Engineer: How does an antibody grip a surface that runs from a charged helix, across strands with exposed backbone, to a loop bearing a tyrosine? That is the problem on this MmcQ/YjbR family DNA-binding protein from Brevundimonas.

The target is MTKDEVDALIMALPGAEHSTAYGQPCWRIAGKFLTRLRAEDDSLALDVGSIERRDMLVEVDPEVFHITDHYRPYAYALIRIERVDPDWLKAELASRWRKVALAKLRKAHPEMAEAG

The starting Fv is VH: DVQLQESGPSLVKPSQTLSLTCSVTGDVDSIKLVSWIRKFPGNRLEYMGYVDDKDETGYNPSLKSRISITRDTSKNQYYLDLNSVTTEDTATYYCANEGLEYWGQGTLVTVSA VL: DIVLTQSPATLSVTPGNSVSLSCRASQSVIRYLHWYQQKSHESPRLLIKFASTLESGIPSRFSGSGSGTDFTLSINSVETEDFGMYFCQQSFAQPWTFGGGTKLEIK

Structure prediction before any mutation:
Amino acid sequence: MTKDEVDALIMALPGAEHSTAYGQPCWRIAGKFLTRLRAEDDSLALDVGSIERRDMLVEVDPEVFHITDHYRPYAYALIRIERVDPDWLKAELASRWRKVALAKLRKAHPEMAEAG
Amino acid sequence: DVQLQESGPSLVKPSQTLSLTCSVTGDVDSIKLVSWIRKFPGNRLEYMGYVDDKDETGYNPSLKSRISITRDTSKNQYYLDLNSVTTEDTATYYCANEGLEYWGQGTLVTVSA
Amino acid sequence: DIVLTQSPATLSVTPGNSVSLSCRASQSVIRYLHWYQQKSHESPRLLIKFASTLESGIPSRFSGSGSGTDFTLSINSVETEDFGMYFCQQSFAQPWTFGGGTKLEIK
């Protein structure tokens, strides 16, 4: 996927917005951090739910998923956008949206709030 | 409702260290990161680097061996040190918040023998 | 470093007319492109953030458009207070960079 395709995918989420965090570009869901794109390697830094799941993703598909030492203590996977399956990423972003979005936003978008 | 103000010398000799202070007043707790930017004669702007509220820094690679950005949270002050200056470092120096939404008034620093 | 190229370098306009200023990035910055105005002896003033979002307190005659590599700042019905320098700035990749500027001057 290109950078612009990734942006379009994220901006389709209810409440999505462009923002900045600690001198880096990011996307937020109604003010809450969602993800950022690393300019260094065109990887999305995305919370995948657990360190165990992050390690499994990196083990099974290292061409798509990786980490640096900075992310080792966190449940973040670095996702190479040029290699990721768009349908997988869309589903993962929707899953992350359900955890980040506050209750009012989830109630306004019940189709997104239901596990898919 | 946050204000930033630069202070320091207006004249520095070549080979010396340029040292500037950014003082923050008003809603000081809203400041997560302070950036330093300079404007050269001829209207060219250069982003120099930042320090954040975790004392982490990011420096423009063109300045990395000469620049240091630090802070003193007890004084709500942020500091720029630029070592080994030359006449090419003559510029107006600004500090700004994270999104570059609020800027200080700027301070002109001339590097001359 | 991401290079931002602004054009034209100077734009002469009669007050009341509309203008467009261009900023082109050497690689995609998505929408992490911002526009600033700087008048003589003043600090830069944020006008437009994230390509098209008008900063609070900025007149609605200012607008921004574009994404990726090509961006435009438009001023509808230029007023005498609008003359000065205009810069674009990207916040996609460190180091953040600025364009070379466009001078807007009275014709």

Analyst: Every structure and outcome here is a computed prediction, and none comes from an assay. Numbering is sequential along each chain, with antibody residues marked HC (heavy chain) or LC (light chain). The LC initially covers the target's helix and strands, while the HC surrounds target Tyr22.

Engineer: What does LC alanine 93 to glutamine do in CDR-L3?

Analyst: The design is about level by the score, so the start remains the working design. Glutamine rests against target Ala39, which alanine only grazes, for no evident benefit.

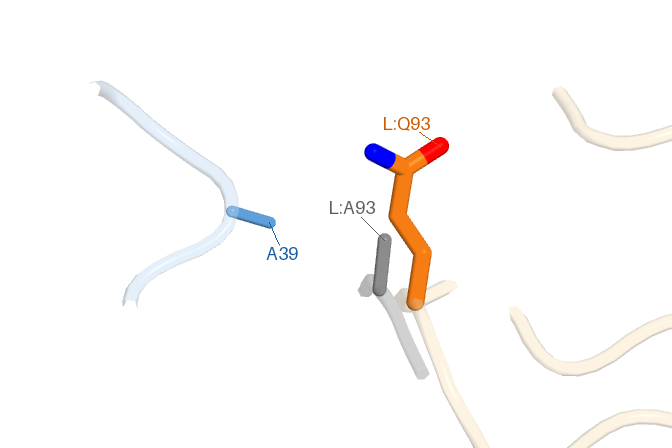
LC alanine 93 to glutamine near target Ala39, with the old side chain gray, the new one orange and the target blue. Here and below, any dashes link polar atoms that lie close in one sampled model; the description keeps to bonds found in a majority of the models.

Engineer: What about HC lysine 32 to arginine, HC leucine 33 to glycine, LC tyrosine 32 to threonine and LC serine 91 to tyrosine together?

Analyst: That design is far inferior by the score, with no reliable binding pose. It removes HC Leu33 from target Tyr22 and the LC Tyr32 ring from target His18 and Pro25, but no one substitution can be blamed.

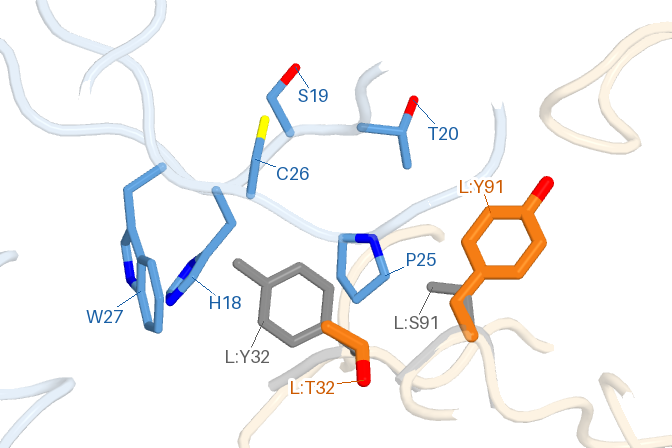
LC tyrosine 32 to threonine and serine 91 to tyrosine, with target His18, Thr20 and Pro25.

Engineer: And LC isoleucine 30 to methionine, in CDR-L1?

Analyst: It is expected to reduce affinity sharply. Isoleucine lies against target Lys3, Asp7 and Trp27, whereas methionine yields no dependable pose. Both are hydrophobic, so the compact, branched shape may matter.

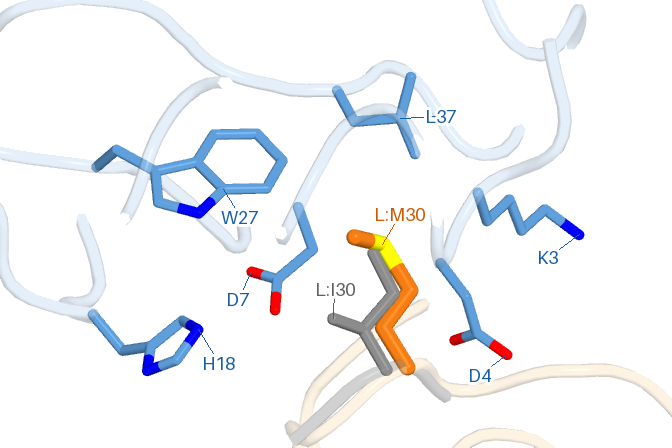
LC isoleucine 30 to methionine, with target Lys3, Asp7 and Trp27.

Engineer: How does HC lysine 32 to glutamine fare in CDR-H1?

Analyst: It is superior by the score and becomes the working design. Both side chains only brush target Tyr22, but HC Asp53 gains a hydrogen bond to that tyrosine, so the benefit may be indirect.

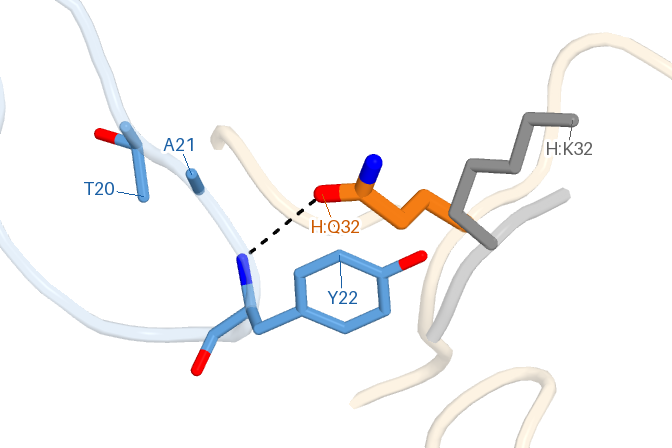
HC lysine 32 to glutamine, with target Thr20, Ala21 and Tyr22.

Engineer: Suppose we combine HC aspartate 53 to valine with LC serine 28 to tyrosine, phenylalanine 50 to glutamate and serine 91 to isoleucine?

Analyst: Predicted affinity falls steeply, and no credible pose emerges. Valine cannot keep the bond to target Tyr22, and glutamate replaces a ring lying on target His18 and Ser19, though neither effect is isolated.

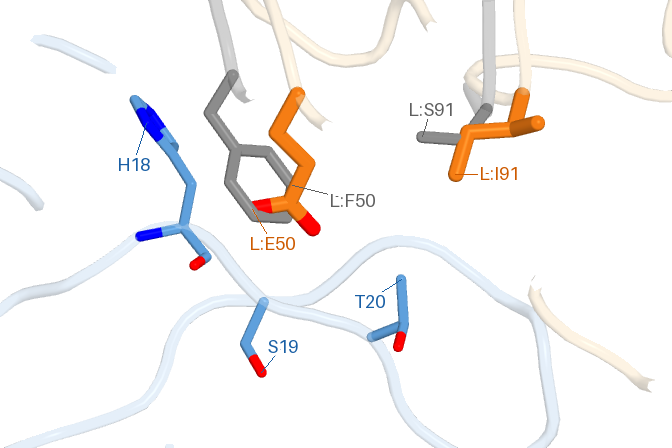
LC phenylalanine 50 to glutamate and serine 91 to isoleucine, with target His18, Ser19 and Thr20.

Engineer: What comes of LC phenylalanine 92 to tryptophan, in CDR-L3?

Analyst: This is expected to enhance affinity and is carried forward. The larger ring keeps target Lys3, Pro25 and Leu37 and trades Ala39 for Trp27, while the LC Ser28 backbone bonds to Lys3. Better coverage of this largely nonpolar patch plausibly outweighs losing the HC Asp53 bond and the contact of LC Ile30 with Trp27.

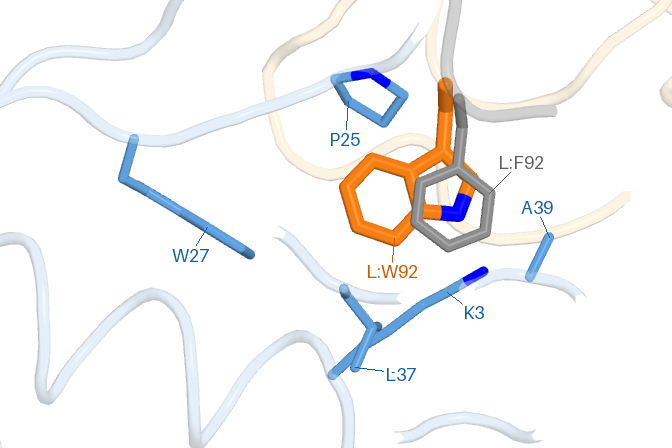
LC phenylalanine 92 to tryptophan, with target Lys3, Pro25, Trp27, Leu37 and Ala39.

Engineer: Next door, what about LC alanine 93 to glycine?

Analyst: The score is essentially unchanged, and alanine stays. Neither residue makes lasting contact with the target.

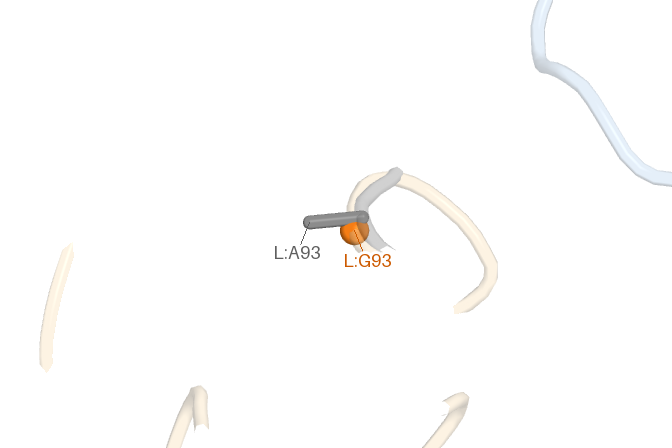
LC alanine 93 to glycine, with no target residue near enough to draw.

Engineer: Take HC aspartate 52 to threonine and lysine 54 to leucine, plus LC serine 28 to lysine and arginine 31 to lysine. What follows?

Analyst: A large drop in predicted affinity. Both HC positions still touch target Tyr22, and LC Lys31 still meets target His18. LC Lys28 exchanges serine's hydrogen bonds to target Lys3 and Asp4 for a salt bridge with Asp4. These contacts do not readily explain the drop.

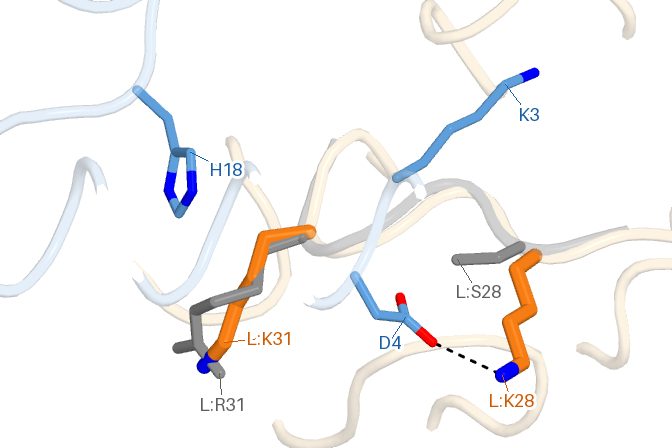
LC serine 28 to lysine and arginine 31 to lysine, with target Lys3, Asp4 and His18.

Engineer: What if the only substitution is LC tyrosine 32 to asparagine, in CDR-L1?

Analyst: The design is far inferior by the score. Tyrosine covers target His18 and Pro25 and bonds to the Cys26 backbone, while asparagine merely skims the strands. LC Trp92 also loses target Trp27. The smaller polar group probably leaves this surface underfilled.

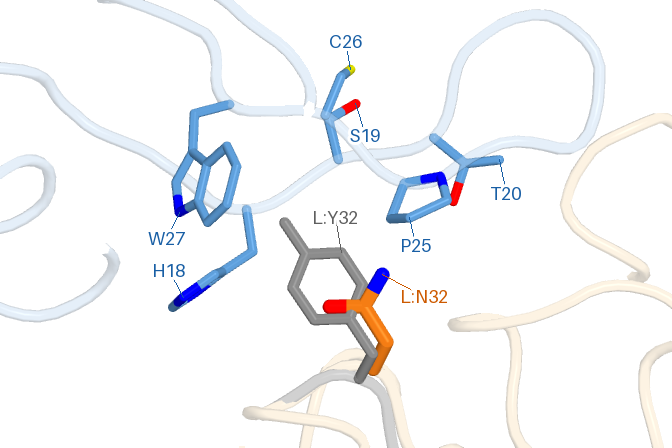
LC tyrosine 32 to asparagine, with target His18, Pro25 and Cys26.

Engineer: And LC serine 91 to tyrosine alone, in CDR-L3?

Analyst: That is expected to reduce affinity. Serine hardly reaches target Thr20, whereas tyrosine presses on it. HC Glu98 loses both Thr20 and its bonds to the backbone of target Tyr22 and Gly23, suggesting that the ring crowds it out.

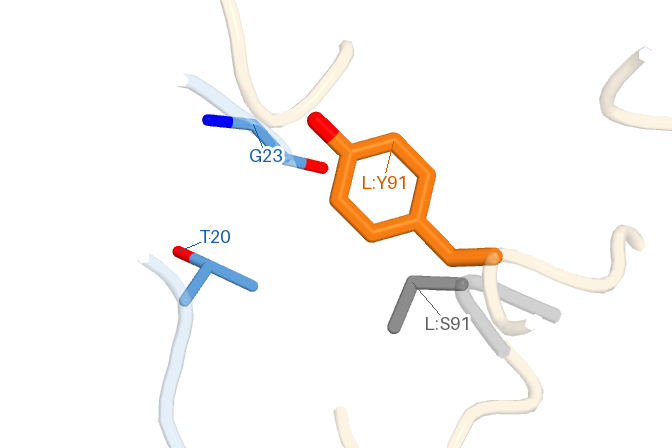
LC serine 91 to tyrosine, with target Thr20 and Gly23.

Engineer: How about HC tyrosine 50 to phenylalanine with LC serine 28 to aspartate, arginine 31 to serine and tyrosine 32 to isoleucine?

Analyst: By the score, it is much inferior. LC Asp28 puts negative charge beside target Asp4, LC Ser31 scarcely reaches target His18, and LC Ile32 retains only target Pro25. HC Phe50 gives up slight contact with the target loop. Repulsion and thinner packing could both contribute.

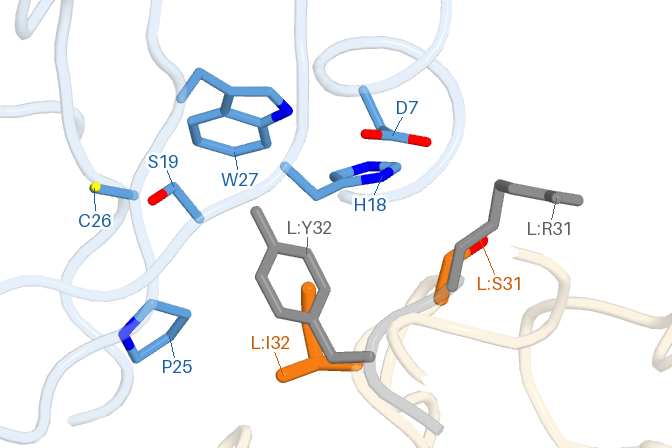
LC tyrosine 32 to isoleucine and arginine 31 to serine, with target Asp7, His18 and Pro25.

Engineer: What does LC phenylalanine 50 to leucine do in CDR-L2?

Analyst: It is inferior by the score. Leucine keeps target Ser19 but loses His18, and the pose shifts, bringing HC Asp52 near target Glu40 and HC Lys54 near target Arg36, both like-charge pairs. The flat ring may help hold the antibody's orientation.

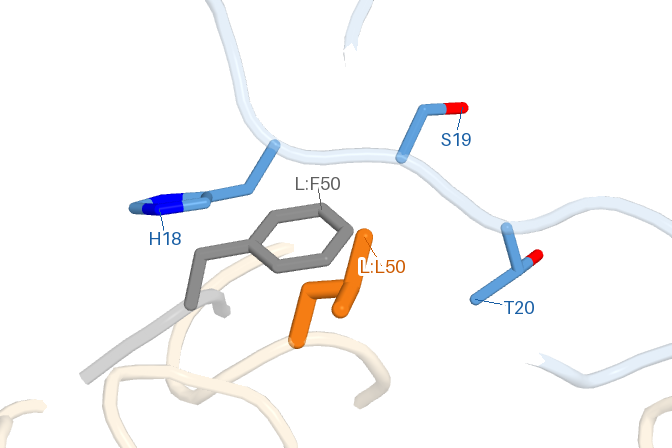
LC phenylalanine 50 to leucine, with target His18, Ser19 and Thr20.

Engineer: What about LC isoleucine 30 to asparagine?

Analyst: Expected affinity falls greatly. Isoleucine's packing against target Lys3 and Asp7 gives way to no trustworthy pose. As with methionine, the branched hydrocarbon seems hard to replace, even beside charged residues.

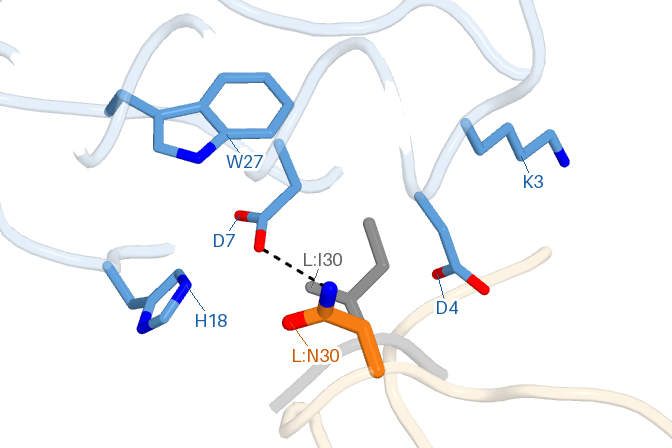
LC isoleucine 30 to asparagine, with target Lys3, Asp4 and Asp7.

Engineer: Now take HC glycine 99 to glutamate with LC serine 52 to asparagine, serine 91 to alanine and alanine 93 to glycine.

Analyst: The set is superior by the score and becomes the working design. LC Ala91 just grazes target Pro25, and the other three make no persistent contact. HC Asp53 regains its bond to target Tyr22, but the contacts cannot assign credit to any one substitution.

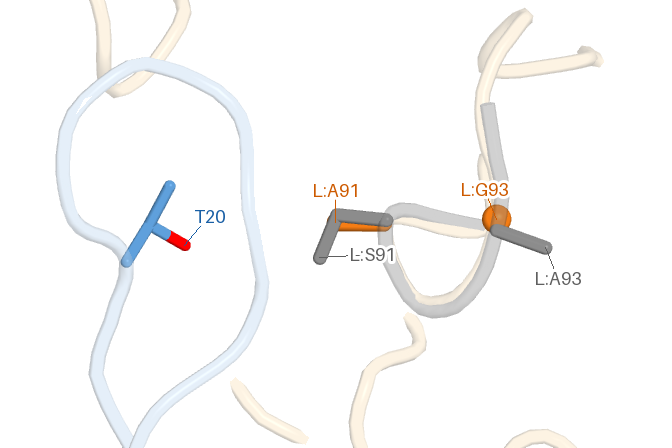
LC serine 91 to alanine and alanine 93 to glycine, with target Thr20.

Engineer: What happens with LC arginine 31 to isoleucine, tyrosine 32 to phenylalanine, tryptophan 92 to histidine and tryptophan 96 to glutamine?

Analyst: They are expected to reduce affinity greatly. LC Ile31 and LC Phe32 still cover target His18, but the bond to target Cys26 goes. LC His92 bonds to target Lys3 yet leaves Pro25 and Trp27, and LC Gln96 loses the packing on target Thr20 and Gly23. Removing two large rings is a plausible cause.

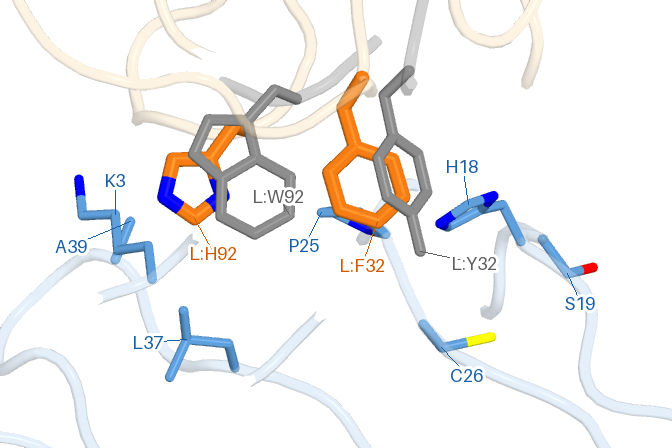
LC tyrosine 32 to phenylalanine and tryptophan 92 to histidine, with target Lys3, His18, Pro25 and Leu37.

Engineer: And HC aspartate 29 to serine and glutamate 98 to aspartate, with LC arginine 31 to glycine and tyrosine 32 to phenylalanine?

Analyst: Predicted affinity is about the same, so the working design stands. HC position 29 stays clear of the target. The shorter HC Asp98 loses the target loop, but HC Glu99 now bonds to target Thr20, perhaps compensating. LC Gly31 nearly abandons target His18, while LC Phe32 still covers His18 and Pro25, suggesting that the ring matters more than the hydroxyl.

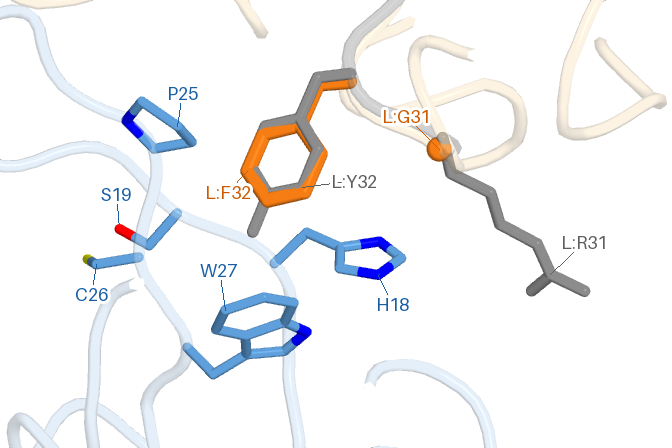
LC tyrosine 32 to phenylalanine and arginine 31 to glycine, with target His18, Pro25 and Cys26.

Engineer: How does HC aspartate 53 to threonine fare in CDR-H2?

Analyst: It is inferior by the score. Aspartate both bonds to and rests against target Tyr22, which threonine hardly reaches. A carboxylate probably suits the tyrosine hydroxyl better. LC Gln27 also loses its bond to target Lys3, and LC Trp92 leaves target Trp27.

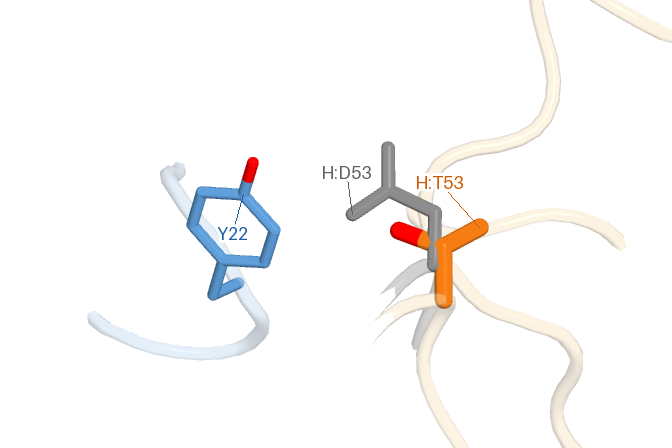
HC aspartate 53 to threonine, with target Tyr22.

Engineer: Which design is best overall?

Analyst: The one carrying HC Gln32 and Glu99 with LC Asn52, Ala91, Trp92 and Gly93. It is far superior to the start by the score, with a confidently predicted interface.

Its sequence is VH: DVQLQESGPSLVKPSQTLSLTCSVTGDVDSIQLVSWIRKFPGNRLEYMGYVDDKDETGYNPSLKSRISITRDTSKNQYYLDLNSVTTEDTATYYCANEELEYWGQGTLVTVSA VL: DIVLTQSPATLSVTPGNSVSLSCRASQSVIRYLHWYQQKSHESPRLLIKFANTLESGIPSRFSGSGSGTDFTLSINSVETEDFGMYFCQQAWGQPWTFGGGTKLEIK

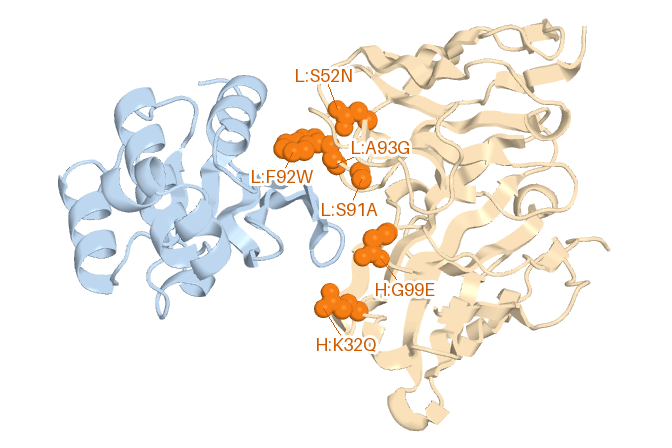
The final complex, with the target pale blue, the antibody pale orange and side chains that differ from the start as orange spheres.

Engineer: So what does this target want from a binder?

Analyst: The predictions favor broad rings over its strands: an aromatic at LC 32 on target His18 and Pro25, LC Phe50 on His18 and Ser19, and LC Trp92 across Lys3, Pro25, Trp27 and Leu37. At the helix they favor branched LC Ile30, with neutral hydrogen bonders at LC 27 and 28. Target Tyr22 is cradled by HC Leu33, Asp52 and Lys54 and bonded by HC Asp53. A CDR-H3 glutamate reaches the target backbone nearby, with LC Trp96 covering target Thr20 and Gly23.

LC 93 is tolerant, but the predictions argue against bulk at LC 91, replacing LC Ile30, stripping away the rings and, more tentatively, placing a charge at LC 28.